Replacements in a nanobody designed against 7,8-dihydroneopterin aldolase

The target was 7,8-dihydroneopterin aldolase: MGMIRINNLRFHTFNGVLPEERRNGQQLGLDIAIKYPIETKVQHDDVHETINYAAVRNVVDEFVTTHSYKLIESLANHLLQTLLTSFPAADAINIKIRKYSVPMPGIFDDVEIEVEGTPNGK

The starting nanobody, numbered sequentially rather than by an antibody scheme, was: QLQLVESGGGLVQAGGSLRLSCTASGSTYGMGWFRQGPGKEREFVAYIRVSSGTTYYADSVKGRFTISRDNAKNTLYLQMNSLKSEDTAVYYCAARPAGSNNLAFVWGKGTRVTVSS

The two are predicted to dock like this:
Amino acid sequence: MGMIRINNLRFHTFNGVLPEERRNGQQLGLDIAIKYPIETKVQHDDVHETINYAAVRNVVDEFVTTHSYKLIESLANHLLQTLLTSFPAADAINIKIRKYSVPMPGIFDDVEIEVEGTPNGK
Amino acid sequence: QLQLVESGGGLVQAGGSLRLSCTASGSTYGMGWFRQGPGKEREFVAYIRVSSGTTYYADSVKGRFTISRDNAKNTLYLQMNSLKSEDTAVYYCAARPAGSNNLAFVWGKGTRVTVSS
């Protein structure tokens, strides 16, 4: 069982609970991990045998461009369902979304939300 | 650095039409329009993926606005029909540079659209 990862995909959003987040926007970081049986499925050096990570990036691009949520938990949940629907060949998909700072004195680097699912809901 | 120049804003009566243009100085893999009304947050209007030509619209503009792109001129268009007073905003061109590993937008300076009744 293998993993296909897109690490630290950055995007700008005008989502958030705070008015300044919605007015000024903020940059978020995104990790996507796709569980996929690379060892058994990718045998002929053919892009059609794998989950194309460029296609994954395109689905994320569309989703984060066209959707707006107050909570990053809501963003994470809906993005997860979109990815599971778009890539049913995945055994599982995990996503992490990081919010890099509000101005809080030096307590932590970011807040991270992690969600995971399978195409069949298990 | 990718640069975006918008044009086509102006004053128009409700029910009228305008066409906005945005020229990009370099290759993009996606381009779109956002708008910010007086005292409001910047909101999504329309987006086009360059490679596929697939288009996306906010519900508030579906059926009235059409996004398109001239690949040879590297120019994005927004045809705005049946304009309403609530469409009054600064319209910003946004683009994702080709070859970038992130989804950060490069932004234009904006063009003002005013819809009078």

All structures and effects on binding were computed, not measured.

The first step changed the binder's arginine 49 to threonine and asparagine 102 to aspartate. Arg49 had rested against the target's Asn58 and hydrogen-bonded to its backbone, while Asn102 had touched the target's Arg10. The binder bearing these replacements was predicted to engage the target less tightly than the starting design, which remained the baseline. The variant could not be placed reliably on the target, but losing arginine's reach toward Asn58 may have contributed.

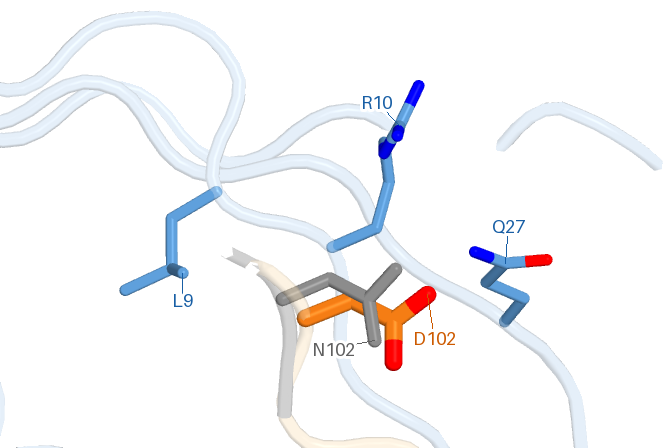
Asparagine 102 to aspartate, with the old side chain gray, the new one orange and the target's Leu9, Arg10 and Gln27 blue. Throughout, dashed lines are the polar contacts of just the one model drawn; the description keeps to bonds found in a majority of the models.

The second step changed asparagine 102 and leucine 103 to glutamate. Asn102 lay against the target's Arg10; Leu103 nestled among the target's Leu9, Phe11, Val60 and Asp61 and shared a backbone-to-backbone hydrogen bond with Arg10. Of baseline and variant, the better predicted binder was the baseline. No dependable structure emerged. A carboxylate at 103 would plausibly be costly to bury in that largely hydrophobic patch.

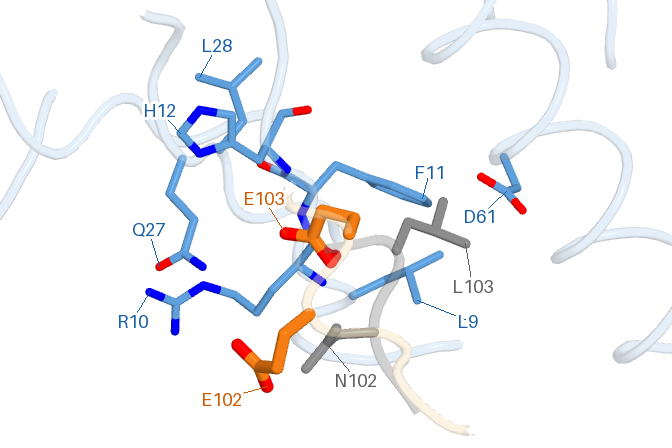
Leucine 103 and asparagine 102 to glutamate, near the target's Leu9, Arg10, Phe11 and Asp61.

The third step changed arginine 49 to methionine and asparagine 102 to aspartate, again altering the contacts with the target's Asn58 and Arg10. By the prediction, this probably improved binding, and the variant became the baseline. Met49 lay along the target's helix at Asn58, Asp61 and Glu62, and Asp102 still touched Arg10, though the binder's Tyr56 lost its hydrogen bond to Glu62. Only position 49 distinguished this variant from the first, so methionine was favored over threonine, perhaps because its longer chain covered more helix. The aspartate's own contribution remained unknown.

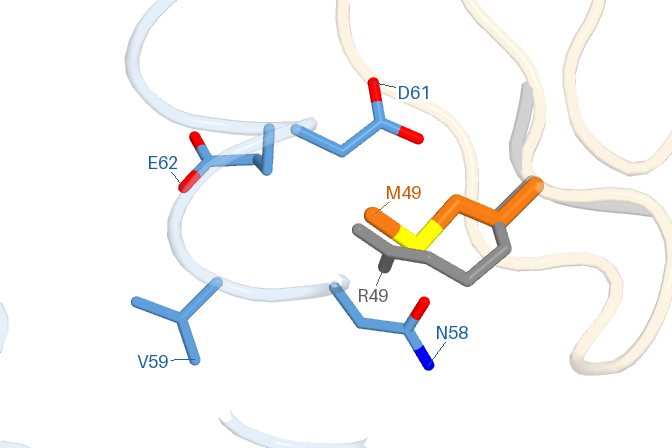
Arginine 49 to methionine, beside the target's Asn58, Asp61 and Glu62.

Next came leucine 103 to aspartate and phenylalanine 105 to glutamine. Leu103 occupied the hydrophobic patch, and Phe105 leaned on the target's Thr65. I read the prediction as a large loss for binding. The new contacts could not be established, but two nonpolar side chains had become polar, and Asp103 may also have repelled the target's Asp61.

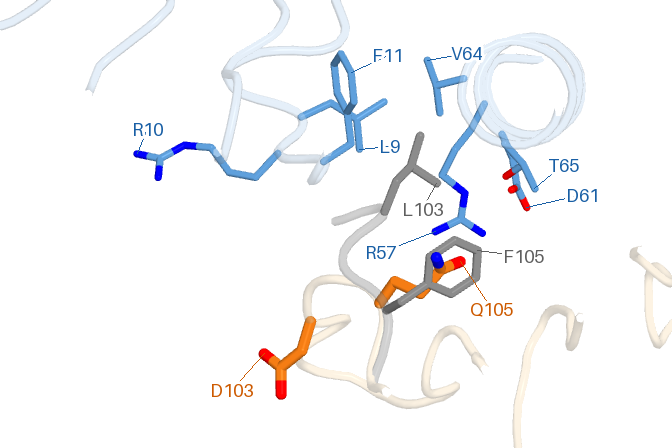
Leucine 103 to aspartate and phenylalanine 105 to glutamine, overlaid on the baseline pose near the target's Leu9, Phe11, Asp61 and Thr65.

The fifth step changed tyrosine 56 to tryptophan and arginine 96 to tyrosine. Tyr56 touched the target's Glu62 and Thr66; Arg96 lay against the target's Asp61, forming a salt bridge with it and a hydrogen bond with Thr65. With these replacements, predicted binding went down sharply. The variant's placement was uncertain. Neutral tyrosine cannot form that salt bridge, a likely cost, although the bulkier ring at 56 could also have mattered.

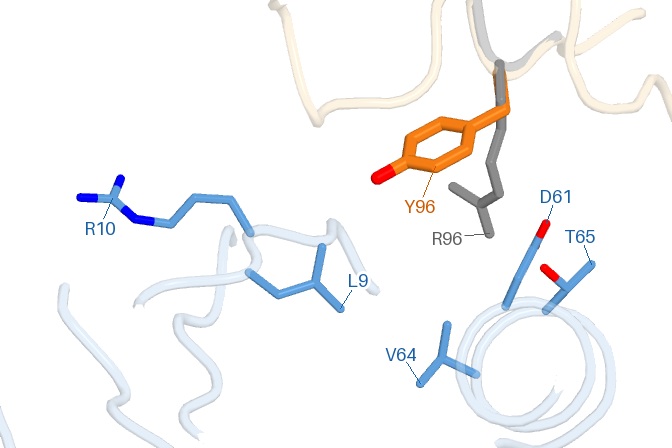
Arginine 96 to tyrosine, overlaid on the baseline pose near the target's Asp61, Val64 and Thr65.

The sixth step changed tyrosine 56 to asparagine and phenylalanine 105 to tyrosine. Both original rings rested on the target's helix, the former at Glu62 and Thr66, the latter at Thr65. This binder was expected to engage the target far less tightly than the baseline. With no trustworthy complex to inspect, either the missing ring at 56 or the added hydroxyl at 105 could have been responsible.

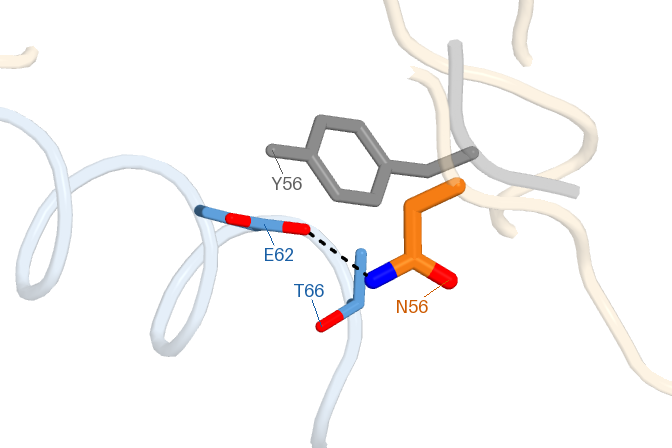
Tyrosine 56 to asparagine, beside the target's Glu62 and Thr66.

The seventh step paired methionine 49 to threonine with glycine 99 to tyrosine. Met49 spanned the target's Asn58, Asp61 and Glu62, whereas Gly99 had no consistent partner. Of the two designs, the baseline was by far the better predicted binder. The variant's contacts were unresolved. Threonine may again have been too short, and replacing flexible glycine may have distorted the binder's loop.

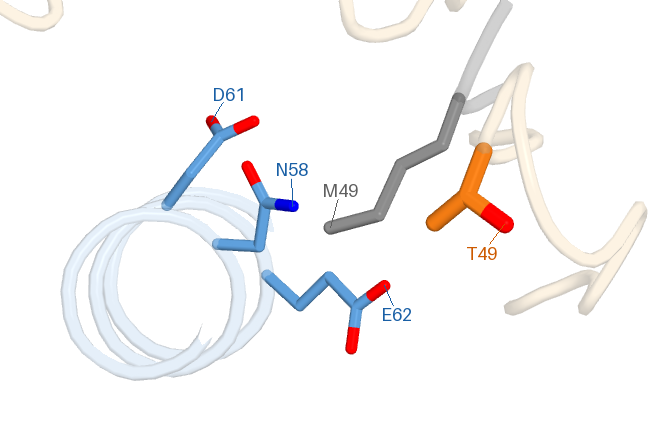
Methionine 49 to threonine, beside the target's Asn58, Asp61 and Glu62.

The eighth step changed aspartate 102 to alanine and leucine 103 to glycine, at positions touching the target's Arg10 and hydrophobic patch, respectively. Judging by the computation, this probably impaired binding severely. No convincing arrangement was found. Glycine can still make backbone hydrogen bonds, but it would leave the patch uncovered and might loosen the loop.

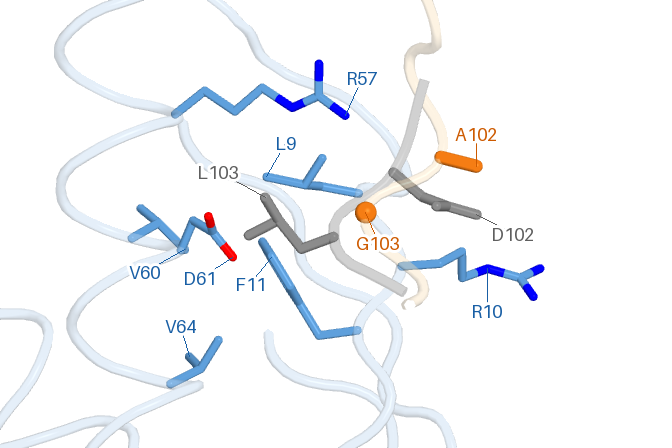
Leucine 103 to glycine and aspartate 102 to alanine, near the target's Leu9, Arg10, Phe11 and Val60.

Then came aspartate 102 to tyrosine and phenylalanine 105 to isoleucine. The old residues met the target's Arg10 and Thr65, respectively. As I saw it, this was a major loss for predicted binding. The bound geometry was unclear. Removing a negative charge beside Arg10 could have hurt, as could trading a flat ring for a branched chain against the helix.

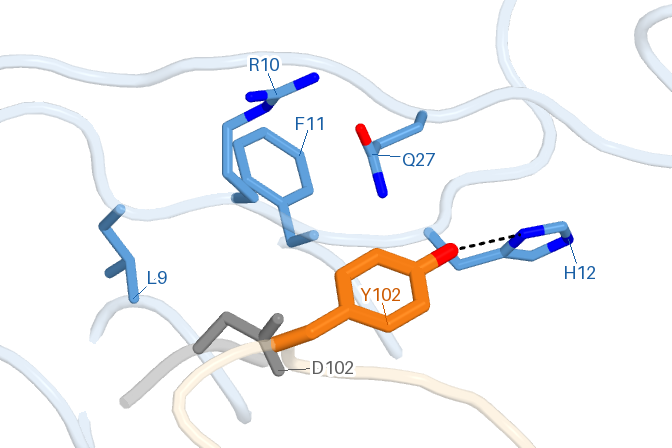
Aspartate 102 to tyrosine, near the target's Arg10, His12 and Gln27.

The tenth step changed tyrosine 47 to lysine and methionine 49 to arginine. Tyr47 touched the target's Asp61 and Thr65 and hydrogen-bonded to Asp61; Met49 covered the neighboring stretch of helix. Once these replacements were made, computed binding fell steeply. No new contacts could be assigned. Positive charge near the target's acidic residues was apparently no substitute for the fit of the original pair.

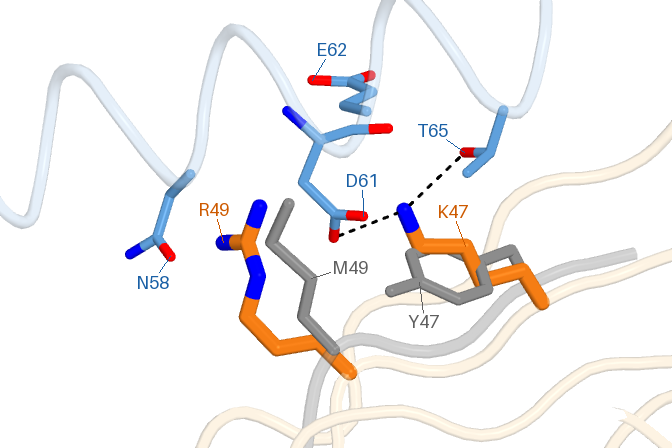
Tyrosine 47 to lysine and methionine 49 to arginine, beside the target's Asn58, Asp61, Glu62 and Thr65.

The eleventh step changed tyrosine 47 to arginine and leucine 103 to tyrosine. Tyr47 met the target's Asp61 and Thr65, and Leu103 sat in the hydrophobic patch. The resulting binder was predicted to hold the target much less tightly than the baseline. It had no well-defined position on the target. The ring at 47 may again have been missed, or tyrosine may have fitted leucine's place poorly.

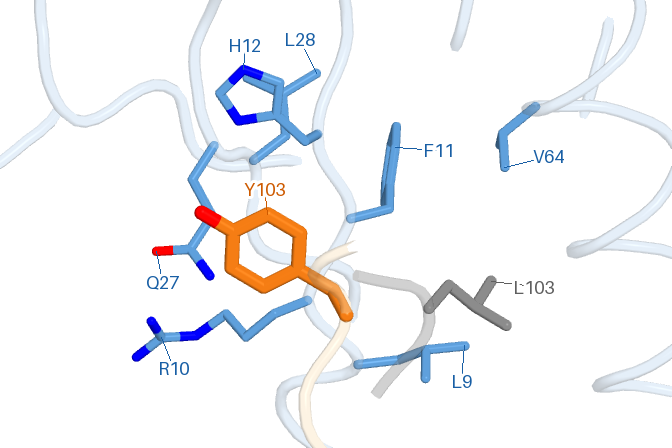
Leucine 103 to tyrosine, overlaid on the baseline pose near the target's Leu9, Arg10, Phe11 and Val64.

The twelfth step changed arginine 96 to methionine and leucine 103 to tryptophan. Arg96 supplied the salt bridge to the target's Asp61, and Leu103 filled the adjoining patch. Between baseline and variant, the prediction strongly favored the baseline. The modelled complex was too uncertain to interpret, but methionine lacks arginine's charge, and tryptophan, although hydrophobic, may have been too large.

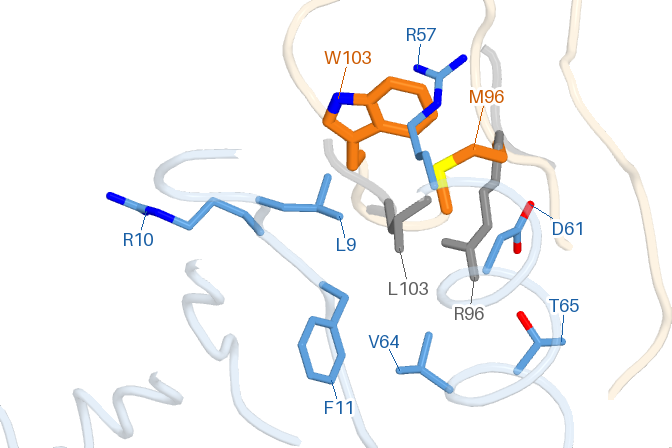
Leucine 103 to tryptophan and arginine 96 to methionine, overlaid on the baseline pose near the target's Leu9, Phe11, Asp61 and Thr65.

The thirteenth step, still working from the third step's design, changed serine 52 to valine and threonine 54 to serine. Neither old residue touched the target consistently. According to the prediction, the pair probably improved binding, and both entered the baseline. The new residues made no lasting contact either, so the contacts did not explain the gain.

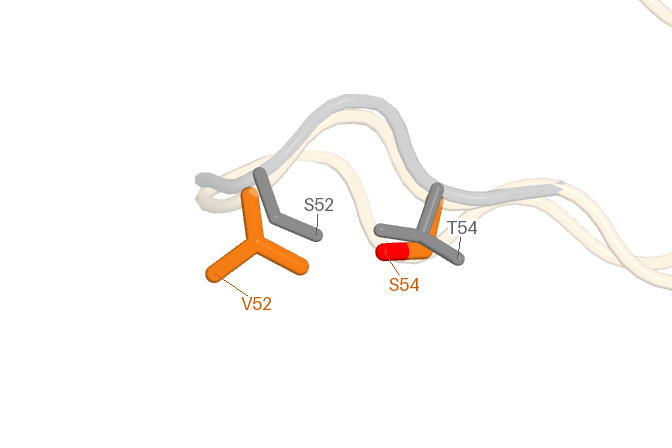
Serine 52 to valine and threonine 54 to serine, with no target residue near enough to draw.

The fourteenth step changed threonine 55 and alanine 104 to isoleucine. Thr55 had no regular partner, and Ala104 only grazed the target's Arg10. I took the result as a gain for predicted binding, and this variant became the baseline. Ile104 now rested against the target's Arg10, Phe11 and Gln27, while Ile55 gained no stable contact. The larger side chain at 104 plausibly filled space that alanine had left open, though neither replacement was tested alone.

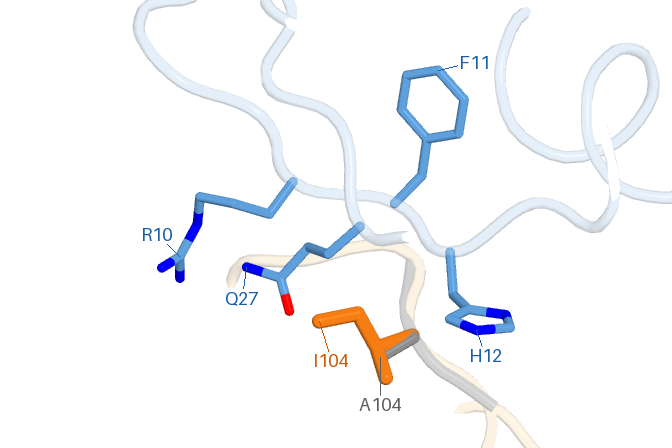
Alanine 104 to isoleucine, beside the target's Arg10, Phe11, His12 and Gln27.

The fifteenth step changed valine 52 to tyrosine and arginine 96 to lysine. In this baseline Val52 just brushed the target's Asn58, and Arg96 held the target's Asp61 and Thr65. With these replacements, predicted binding went down, so neither was kept. Tyr52 lay against Asn58 and hydrogen-bonded to it. Lys96 retained the salt bridge and hydrogen bond but lost the close packing against Asp61, suggesting that arginine's broad, flat end may have mattered as well as its charge.

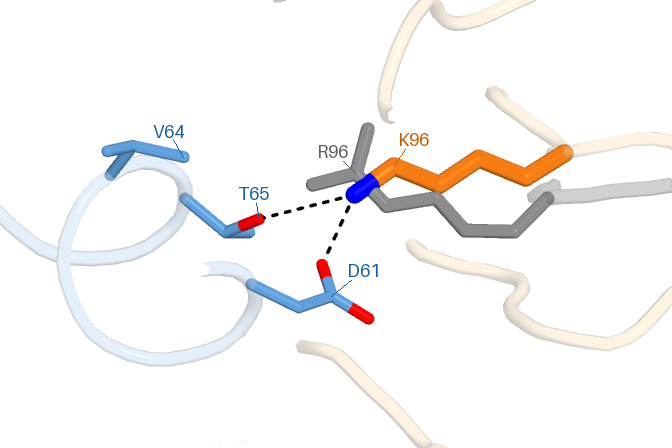
Arginine 96 to lysine, beside the target's Asp61, Val64 and Thr65.

The sixteenth step changed tyrosine 56 to arginine and arginine 96 to tyrosine. Tyr56 had touched the target's Glu62 and Thr66, and Arg96 its Asp61 and Thr65. The binder bearing this swap was computed to engage the target far less tightly than the baseline. It could not be positioned with confidence. A positive charge at 56 seemingly did not make up for removing the one at 96.

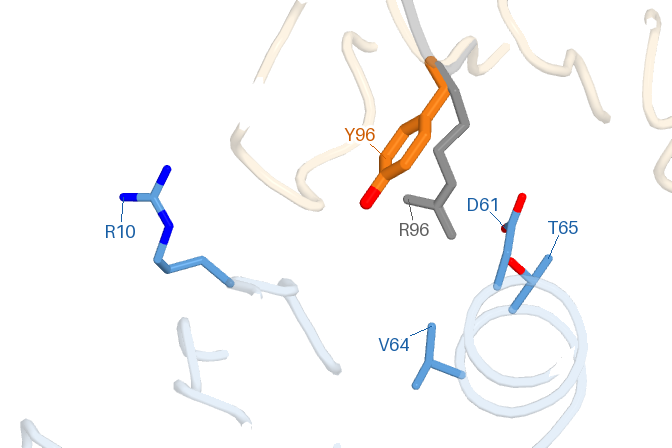
Arginine 96 to tyrosine, overlaid on the baseline pose near the target's Arg10, Asp61 and Thr65.

The seventeenth step changed arginine 96 and aspartate 102 to asparagine. Arg96 paired with the target's Asp61 and Thr65, and Asp102 lay against its Arg10. Of the two designs, the better predicted binder was the baseline, by a wide margin. No reliable contacts emerged, but short, neutral asparagine could not have preserved the salt bridge at 96, a plausible part of the loss.

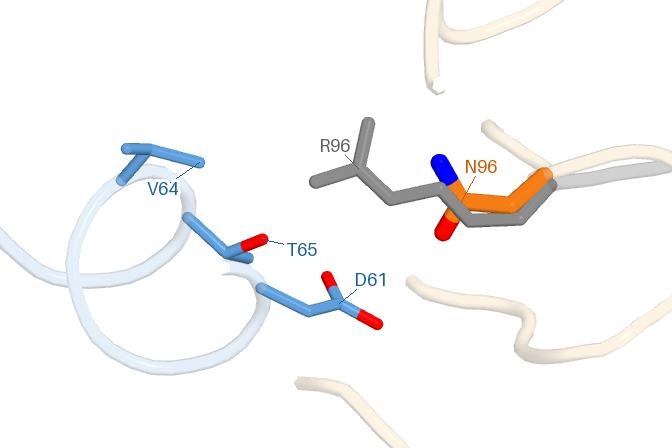
Arginine 96 to asparagine, overlaid on the baseline pose near the target's Asp61, Val64 and Thr65.

The best design overall came from the fourteenth step and carried Met49, Val52, Ser54, Ile55, Asp102 and Ile104. It was predicted to bind far better than the starting nanobody, with moderate confidence in its modelled interface.

Its sequence was: QLQLVESGGGLVQAGGSLRLSCTASGSTYGMGWFRQGPGKEREFVAYIMVSVGSIYYADSVKGRFTISRDNAKNTLYLQMNSLKSEDTAVYYCAARPAGSNDLIFVWGKGTRVTVSS

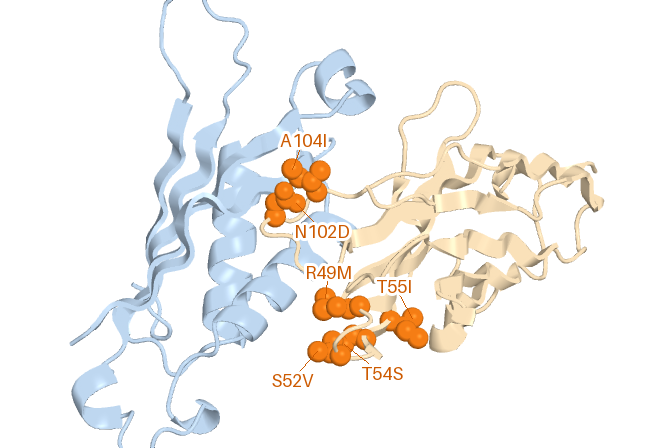
The whole final complex, with the target pale blue, the binder pale orange and the side chains that differ from the start as orange spheres.

The predictions favored a binder that covered both the target's helix and the neighboring strand. Along the helix, they favored aromatic rings at binder positions 47, 56 and 105, a long nonpolar methionine at 49, and arginine at 96 facing the target's Asp61. At the strand, they favored Leu103 in the hydrophobic patch, flanked by Asp102 and Ile104 against the target's Arg10. Other contacts went untested: the binder's Glu41 formed a salt bridge with the target's Arg22, Arg42 and Trp107 touched the target's Phe14, and Phe44 rested on the target's Thr65 and Thr66.

Because replacements came in pairs, most single-position preferences remained inferences. Still, every variant that replaced the binder's Tyr47, Tyr56, Arg96, Leu103 or Phe105 was predicted to bind less well. The predictions argued most consistently against threonine at 49, against giving up arginine at 96, and against an acidic, absent or bulky aromatic side chain at 103.